# Mutations in a nanobody against a Knr4/Smi1-like protein

The target is a Knr4/Smi1-like domain-containing protein from Pseudomonadota, possibly a single domain of it: MDSMNIEALKQILQSWINEGYAEGELSVEPEWYVLWHPEEIEEINRDYQLPEYAPGFLTFGGNGGGELLVVNDVGEVFYLPSIGMAPDTAIKIASNLQEFKEYMQ

The starting binder is a nanobody: EVQLVESGGGVVQPGGSLRLSCAASGFTLRYFAMYWYRQAAGIERELIATIKTNGKTDYVDSVKGRFTISRDNSENTMYLQMNSLRAEDTGLYYCARRNVGNPDLYYWGQGTLVTVSS

The predicted pose of the binder on its target:
Amino acid sequence: MDSMNIEALKQILQSWINEGYAEGELSVEPEWYVLWHPEEIEEINRDYQLPEYAPGFLTFGGNGGGELLVVNDVGEVFYLPSIGMAPDTAIKIASNLQEFKEYMQ
Amino acid sequence: EVQLVESGGGVVQPGGSLRLSCAASGFTLRYFAMYWYRQAAGIERELIATIKTNGKTDYVDSVKGRFTISRDNSENTMYLQMNSLRAEDTGLYYCARRNVGNPDLYYWGQGTLVTVSS
Repeated sequence: MDSMNIEALKQILQSWINEGYAEGELSVEPEWYVLWHPEEIEEINRDYQLPEYAPGFLTFGGNGGGELLVVNDVGEVFYLPSIGMAPDTAIKIASNLQEFKEYMQ
Repeated sequence: EVQLVESGGGVVQPGGSLRLSCAASGFTLRYFAMYWYRQAAGIERELIATIKTNGKTDYVDSVKGRFTISRDNSENTMYLQMNSLRAEDTGLYYCARRNVGNPDLYYWGQGTLVTVSS
């Protein structure tokens, strides 16, 4: 995890929350976002077992309806199902978190 | 390790009420959709209520308006409030969570018995 790690992700999420982002519409699939709180990131990634079922991804949010928002170790952004999770279920939605931020309302 | 422990079952007269609890450990309950199932003797388990991560709920028709699923995130516990109980509600009640890696598998509790008898 050389370019994206849990500490960097926490800092980015804290910055977004400070700007007022929490939950809202996305202009791309999965059409809705709910950001995890930075303090929950380690716990929620463990609870969803991302290291086991989607290695190389960290979840930073969800859509509230069964998809997780994730970022890989090079900073690319995807969504994938929270149940039946596998790396090949990931659908790319942004090349980096800054691009993803442009989709949040 | 994921564990679910149901409690609150008992014997009640028709028209009565019970509140079931499902205490979760080994995971944070609010991050997952959670389910209540029930099983009458000789019948397959029946899904009766769902609470999604966004808090939205869904019920099978036979319990709509009588049962309410809820959760208390500070206690990591889910509940099923059962009102206007009927004889056909008798059965073993299970809380459940789906397995992340295999959606056909569930984590189950041991169940709590509800008996509705006159």

The site includes an acidic helical stretch (target E40, E43, D47, Y48), a glycine-rich loop (N63 to G66) and a second loop (S82 to M85). The binder's CDR1, CDR2 and CDR3 loops, respectively, face these regions. Numbering is sequential along each chain and follows no antibody scheme. All structures and binding effects are computed, so they are plausible estimates rather than measurements.

## 1. Positions 53 and 103

The first design changes T to Y at position 53 and P to H at position 103. Binder T53 grazes target Y48 and G64, while P103 rests on target I83 and G84. Predicted affinity is much higher, and this becomes the running best.

Binder Y53 lies against target W36, G62, G64 and G65 and hydrogen-bonds to the backbone of N63, G64, G65 and E67. Glycines probably leave room for the ring while exposing backbone partners. Binder N54 gains a hydrogen bond to target E23, whereas H103 makes little contact. This design alone cannot apportion the credit.

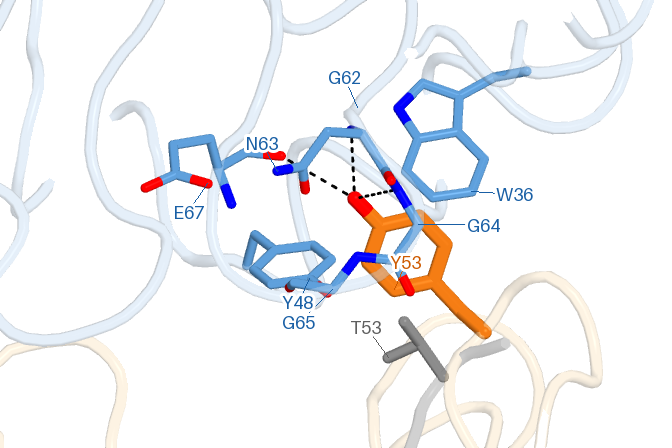
T to Y at position 53, with the old side chain gray, the new one orange and target residues, including W36 and G64, blue. These views use one predicted model apiece and draw its polar contacts as dashes; some don't hold up in repeat predictions, and the text doesn't count them.

## 2. Position 32

The mutation is F to W at position 32, which sits against target D47 and Y48. It is expected to hurt greatly. Tryptophan keeps those contacts, but binder Y53 loses hydrogen bonds to target G65 and E67, suggesting that the larger ring shifts the binder here.

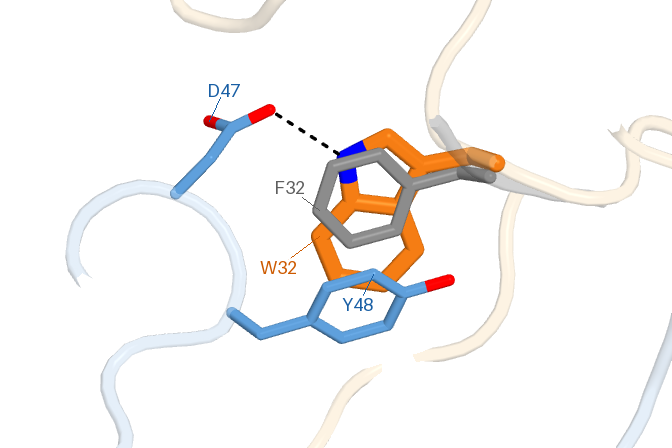
F to W at position 32, beside target D47 and Y48.

## 3. Position 53

Y to T at position 53 removes the ring from target W36 and the glycine-rich loop. Predicted affinity is far lower, and no reliable complex emerges. Because binder H103 remains, the result points to tyrosine as essential to the first gain.

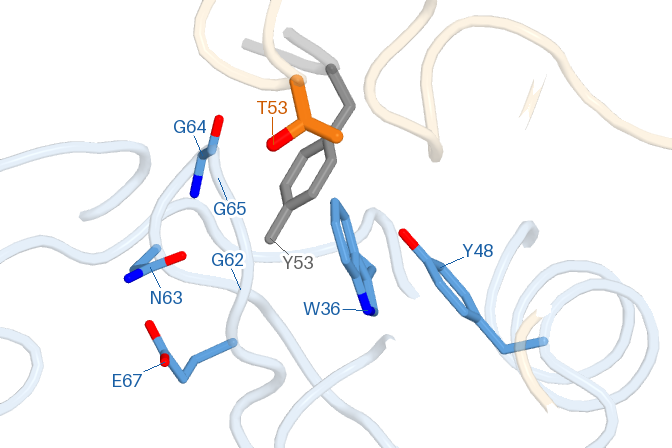
Y to T at position 53, near target W36 and G64.

## 4. Position 53

Y to S at position 53 replaces the same ring on the target's glycine-rich loop. This is expected to hurt badly, and the binder's placement is uncertain. A hydroxyl on a short side chain apparently cannot match tyrosine's reach and surface.

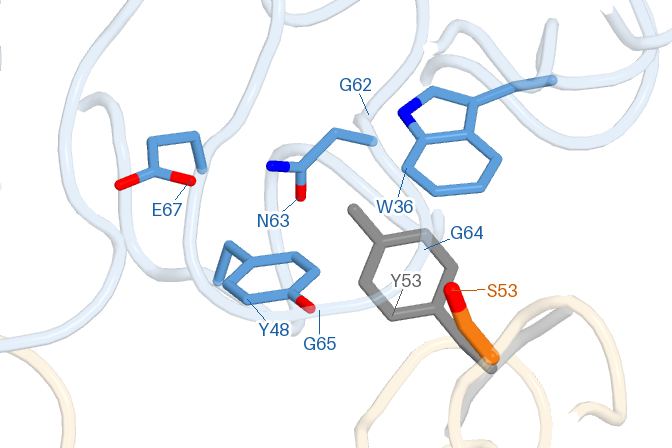
Y to S at position 53, near target W36 and G64.

## 5. Position 54

N to K at position 54 alters a residue that hydrogen-bonds to target E23 and touches G64. Predicted affinity drops sharply, with no dependable structure. Lysine's charge should suit E23, so its length or bonding geometry may be the obstacle.

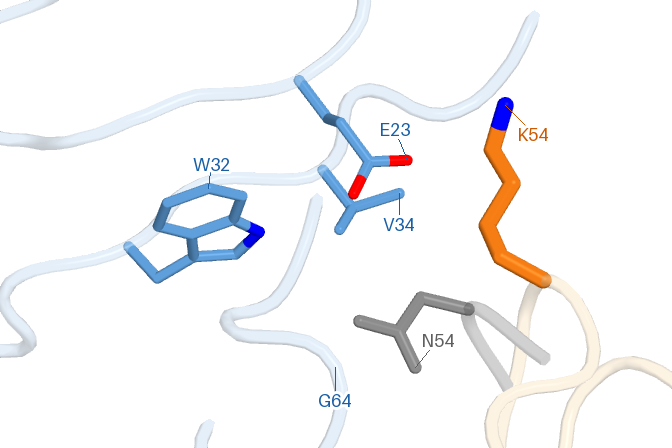
N to K at position 54, with target E23, V34 and G64.

## 6. Position 27

F to Y at position 27 adds a hydroxyl to a residue that only brushes target D47. Predicted affinity is much lower. The complex is poorly defined, and that faint contact does not explain the loss.

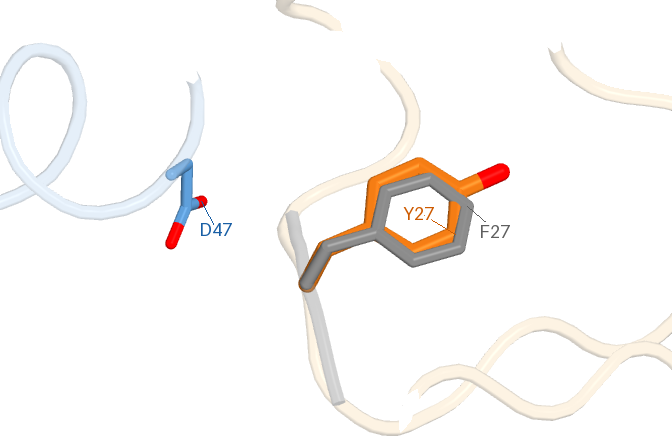
F to Y at position 27, near target D47.

## 7. Position 98

R to N at position 98 shortens a side chain lying against target I83. The mutation is expected to help and is carried forward. Binder N98 retains that contact and adds a hydrogen bond to target S82, while binder L105 and A33 reach target I83 and G65, respectively. The compact amide may let the surfaces settle closer, despite some lost CDR2 contacts.

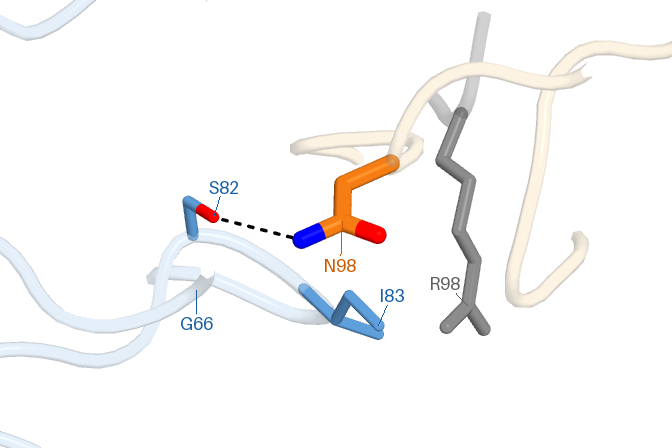
R to N at position 98, with target S82 and I83.

## 8. Position 32

F to W at position 32, against target D47 and Y48, now comes on a binder carrying N98. Predicted affinity is higher, giving a new running best. Binder W32 stays on target Y48 and hydrogen-bonds to D47, plausibly through its ring NH. Only position 98 differs from design 2, so the smaller residue there may let tryptophan fit.

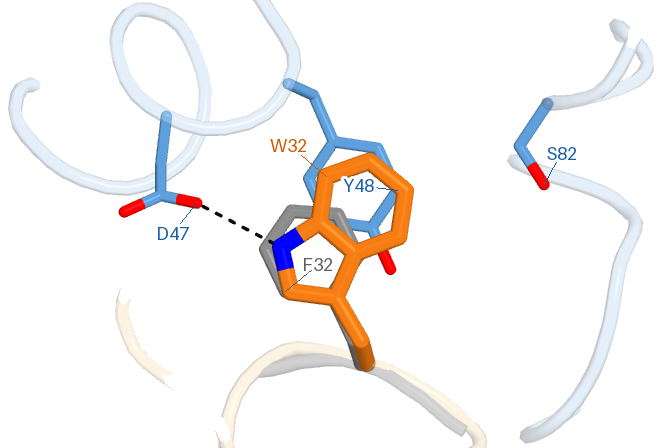
F to W at position 32, with target D47, Y48 and S82.

## 9. Positions 31 and 101

This design combines Y to H at position 31 with G to L at position 101. Binder Y31 contacts target E43, I44, D47 and Y48, and G101 pairs with the backbone of target G84. The combination is expected to hurt severely.

Histidine bonds to target E40 instead of E43, and leucine trades the G84 bond for contact with target Y53. Binder T28 and W32 also lose their hydrogen bonds to target D47. Either mutation could be responsible.

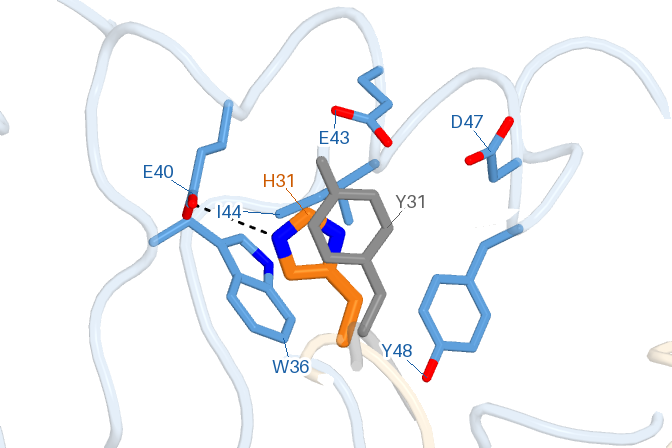
Y to H at position 31, with target E40, E43 and I44.

## 10. Position 35

Y to K at position 35 changes a residue with no persistent target contact. Predicted affinity falls steeply. Lysine makes none either, so contacts offer no explanation, though the tyrosine may support the nanobody's own structure.

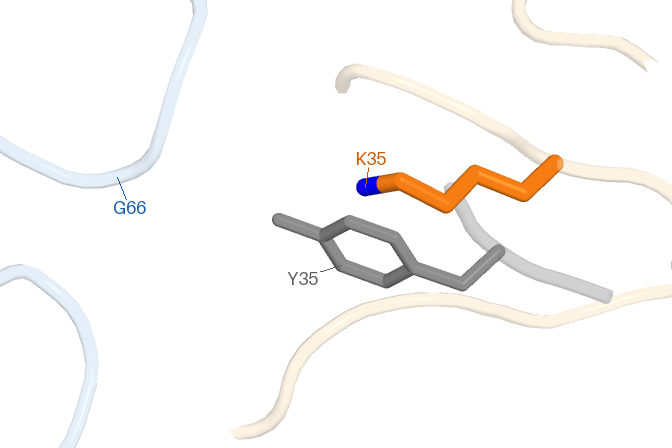
Y to K at position 35, with target G66.

## 11. Position 101

G to R at position 101 adds a side chain where the binder's backbone bonds to target G84. It is expected to hurt greatly, and the binding arrangement is unresolved. This turn may need glycine's small size or flexibility, which would also fit design 9.

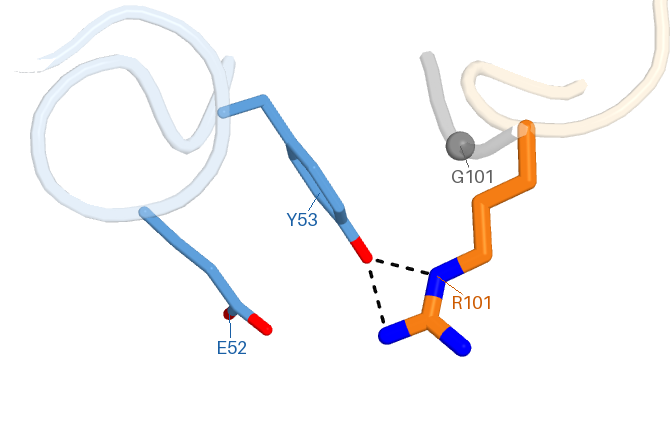
G to R at position 101, near target E52 and Y53.

## 12. Positions 53 and 98

Y to S at position 53 accompanies N to R at position 98, altering contacts with the target's glycine-rich loop and with S82 and I83. Predicted affinity is far lower, without a trustworthy complex. Earlier single mutations suggest that both contribute.

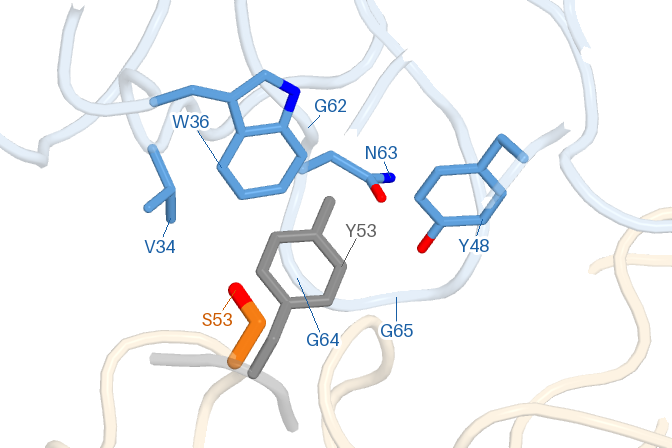
Y to S at position 53, with target V34, W36 and G64.

## 13. Position 56

K to R at position 56 changes a residue that skims target W32. Predicted affinity is essentially unchanged, and the running best stands. Arginine only grazes target E23 and W32, consistent with a peripheral position.

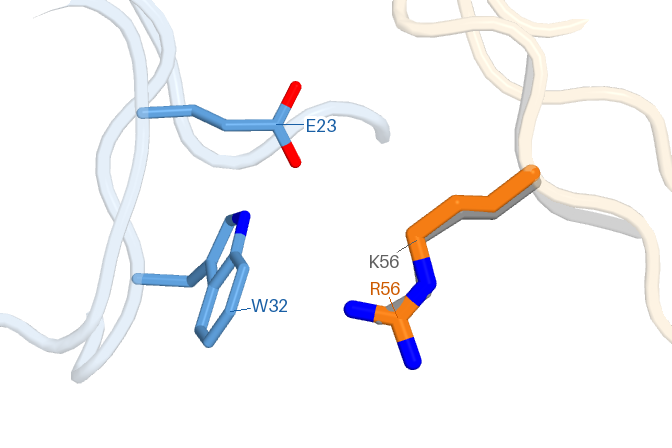
K to R at position 56, near target E23 and W32.

## 14. Position 52

The mutation is K to R at position 52, which leans on target G64. It is expected to make little difference and is not kept. Arginine makes the same contact, so either long, positive side chain seems to serve.

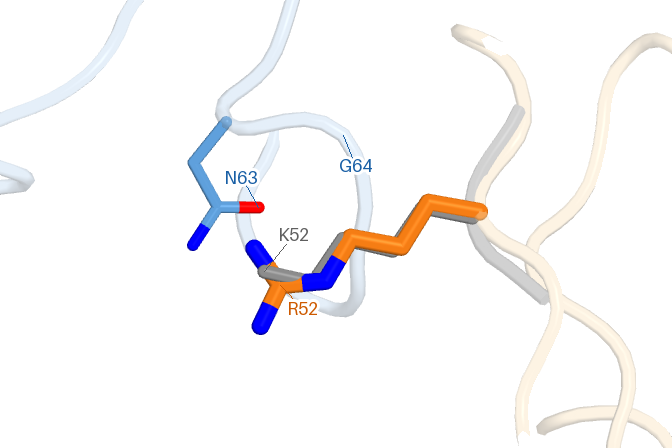
K to R at position 52, beside target N63 and G64.

## 15. Positions 32 and 56

W to Y at position 32 comes with K to L at position 56. The tryptophan engages target D47 and Y48, while the lysine lightly touches target W32. Predicted affinity is lower.

Tyrosine keeps both partners and adds hydrogen bonds to their backbone, but leucine has no lasting contact and binder V100 loses target Q49. Extra hydrogen bonds evidently do not guarantee a gain, and neither mutation can be singled out.

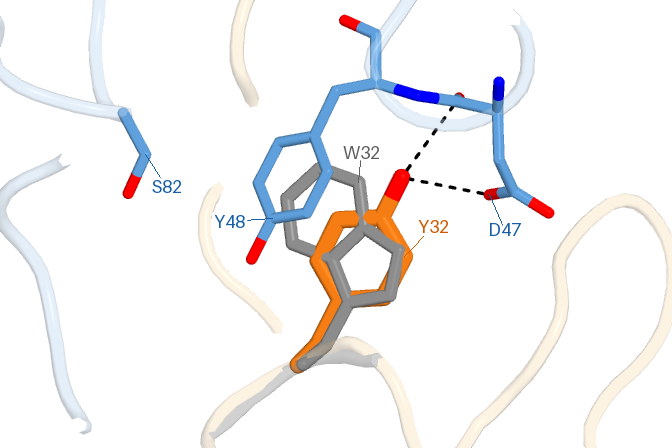
W to Y at position 32, with target D47 and Y48.

## 16. Positions 52 and 54

K to S at position 52 is paired with N to R at position 54. Binder K52 touches target G64, and N54 contacts target E23 and V34. The pair is expected to hurt.

The G64 and V34 contacts survive, but the E23 hydrogen bond disappears, as does a backbone bond between binder Y53 and target G64. As in design 5, a long side chain may fit position 54 poorly, although serine could contribute.

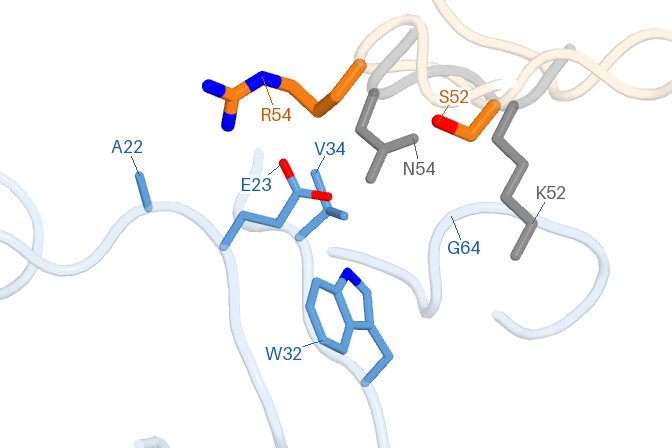
N to R at position 54 and K to S at position 52, with target E23, V34 and G64.

## 17. Position 31

Y to N at position 31 replaces a ring lying along target E43, I44 and D47. Predicted affinity stays about level, and tyrosine is retained. Asparagine preserves the hydrogen bonds to target E43 and Y48 and adds one to D47, while binder T28 loses one there. Polar contacts may compensate for the missing ring.

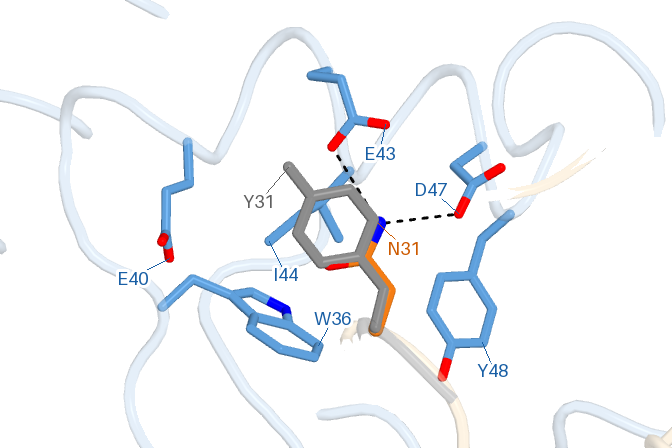
Y to N at position 31, with target E43, D47 and Y48.

## 18. Positions 33 and 98

A to H at position 33 joins N to F at position 98. Binder A33 touches target G65, and N98 engages target S82 and I83. Predicted affinity is much lower.

Histidine bonds to the target's G65 backbone, but binder Y53 loses part of its hold on that loop, perhaps through crowding. Phenylalanine keeps target I83 but cannot supply the S82 hydrogen bond. Either loss could matter.

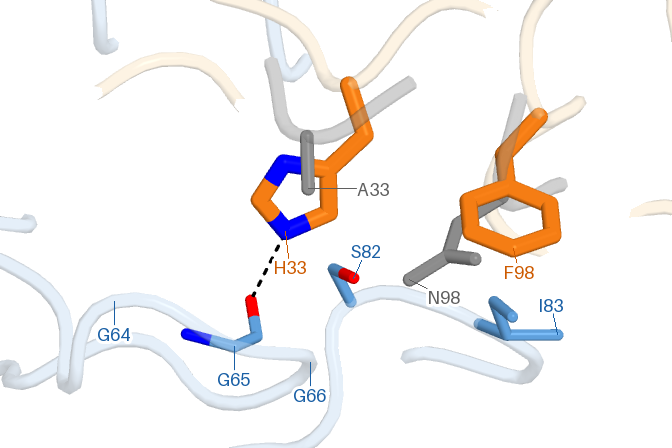
N to F at position 98 and A to H at position 33, with target G65, S82 and I83.

## 19. Positions 31 and 99

Y to L at position 31 is combined with N to F at position 99. Binder Y31 lies on the target's acidic helix, and N99 shares a backbone hydrogen bond with target G84. Together they are expected to hurt greatly, and the binder cannot be placed reliably. Leucine's inability to bond to target E43, or phenylalanine's bulk, might be the cause.

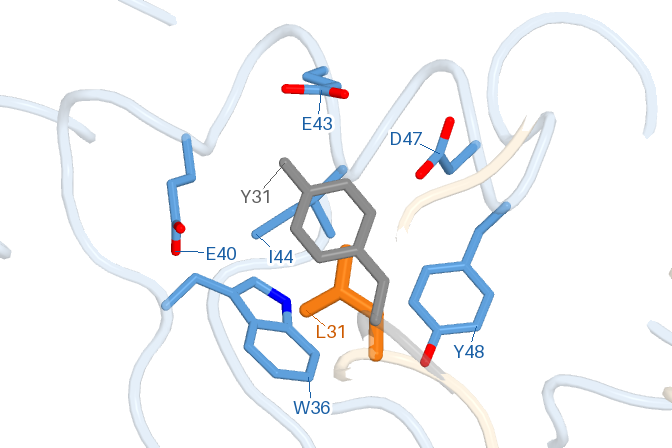
Y to L at position 31, with target E43, I44 and D47.

## The best design and what the predictions favor

Design 8 is the best overall: EVQLVESGGGVVQPGGSLRLSCAASGFTLRYWAMYWYRQAAGIERELIATIKYNGKTDYVDSVKGRFTISRDNSENTMYLQMNSLRAEDTGLYYCARNNVGNHDLYYWGQGTLVTVSS

It carries F to W at position 32, T to Y at position 53, R to N at position 98 and P to H at position 103. Its predicted affinity is far higher than the starting nanobody's, and its interface is modelled with confidence.

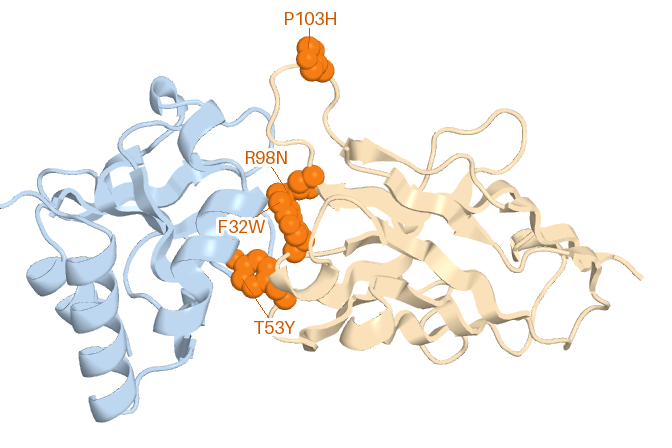
The final complex, with the target pale blue, the binder pale orange and side chains that differ from the start as orange spheres.

The predictions most clearly favor tyrosine at binder position 53, covering target W36 and the glycine-rich loop, with asparagine at 54 bonding to target E23. At the target's S82 to M85 loop, they favor a compact asparagine at binder position 98 and intact backbone bonds from positions 99 to 101, with glycine at 101. Binder H103 has no demonstrated benefit of its own.

Along the target's acidic helix, the predictions favor hydrogen-bond donors: tyrosine or asparagine at binder position 31, and tryptophan at 32 when 98 is asparagine. Binder positions 52 and 56 accept lysine or arginine. The predictions argue against small residues at 53, long positive ones at 54, bulk at 101, and tryptophan at 32 alongside arginine at 98. They also disfavor tyrosine at 27 and lysine at 35, even though those positions scarcely meet the target.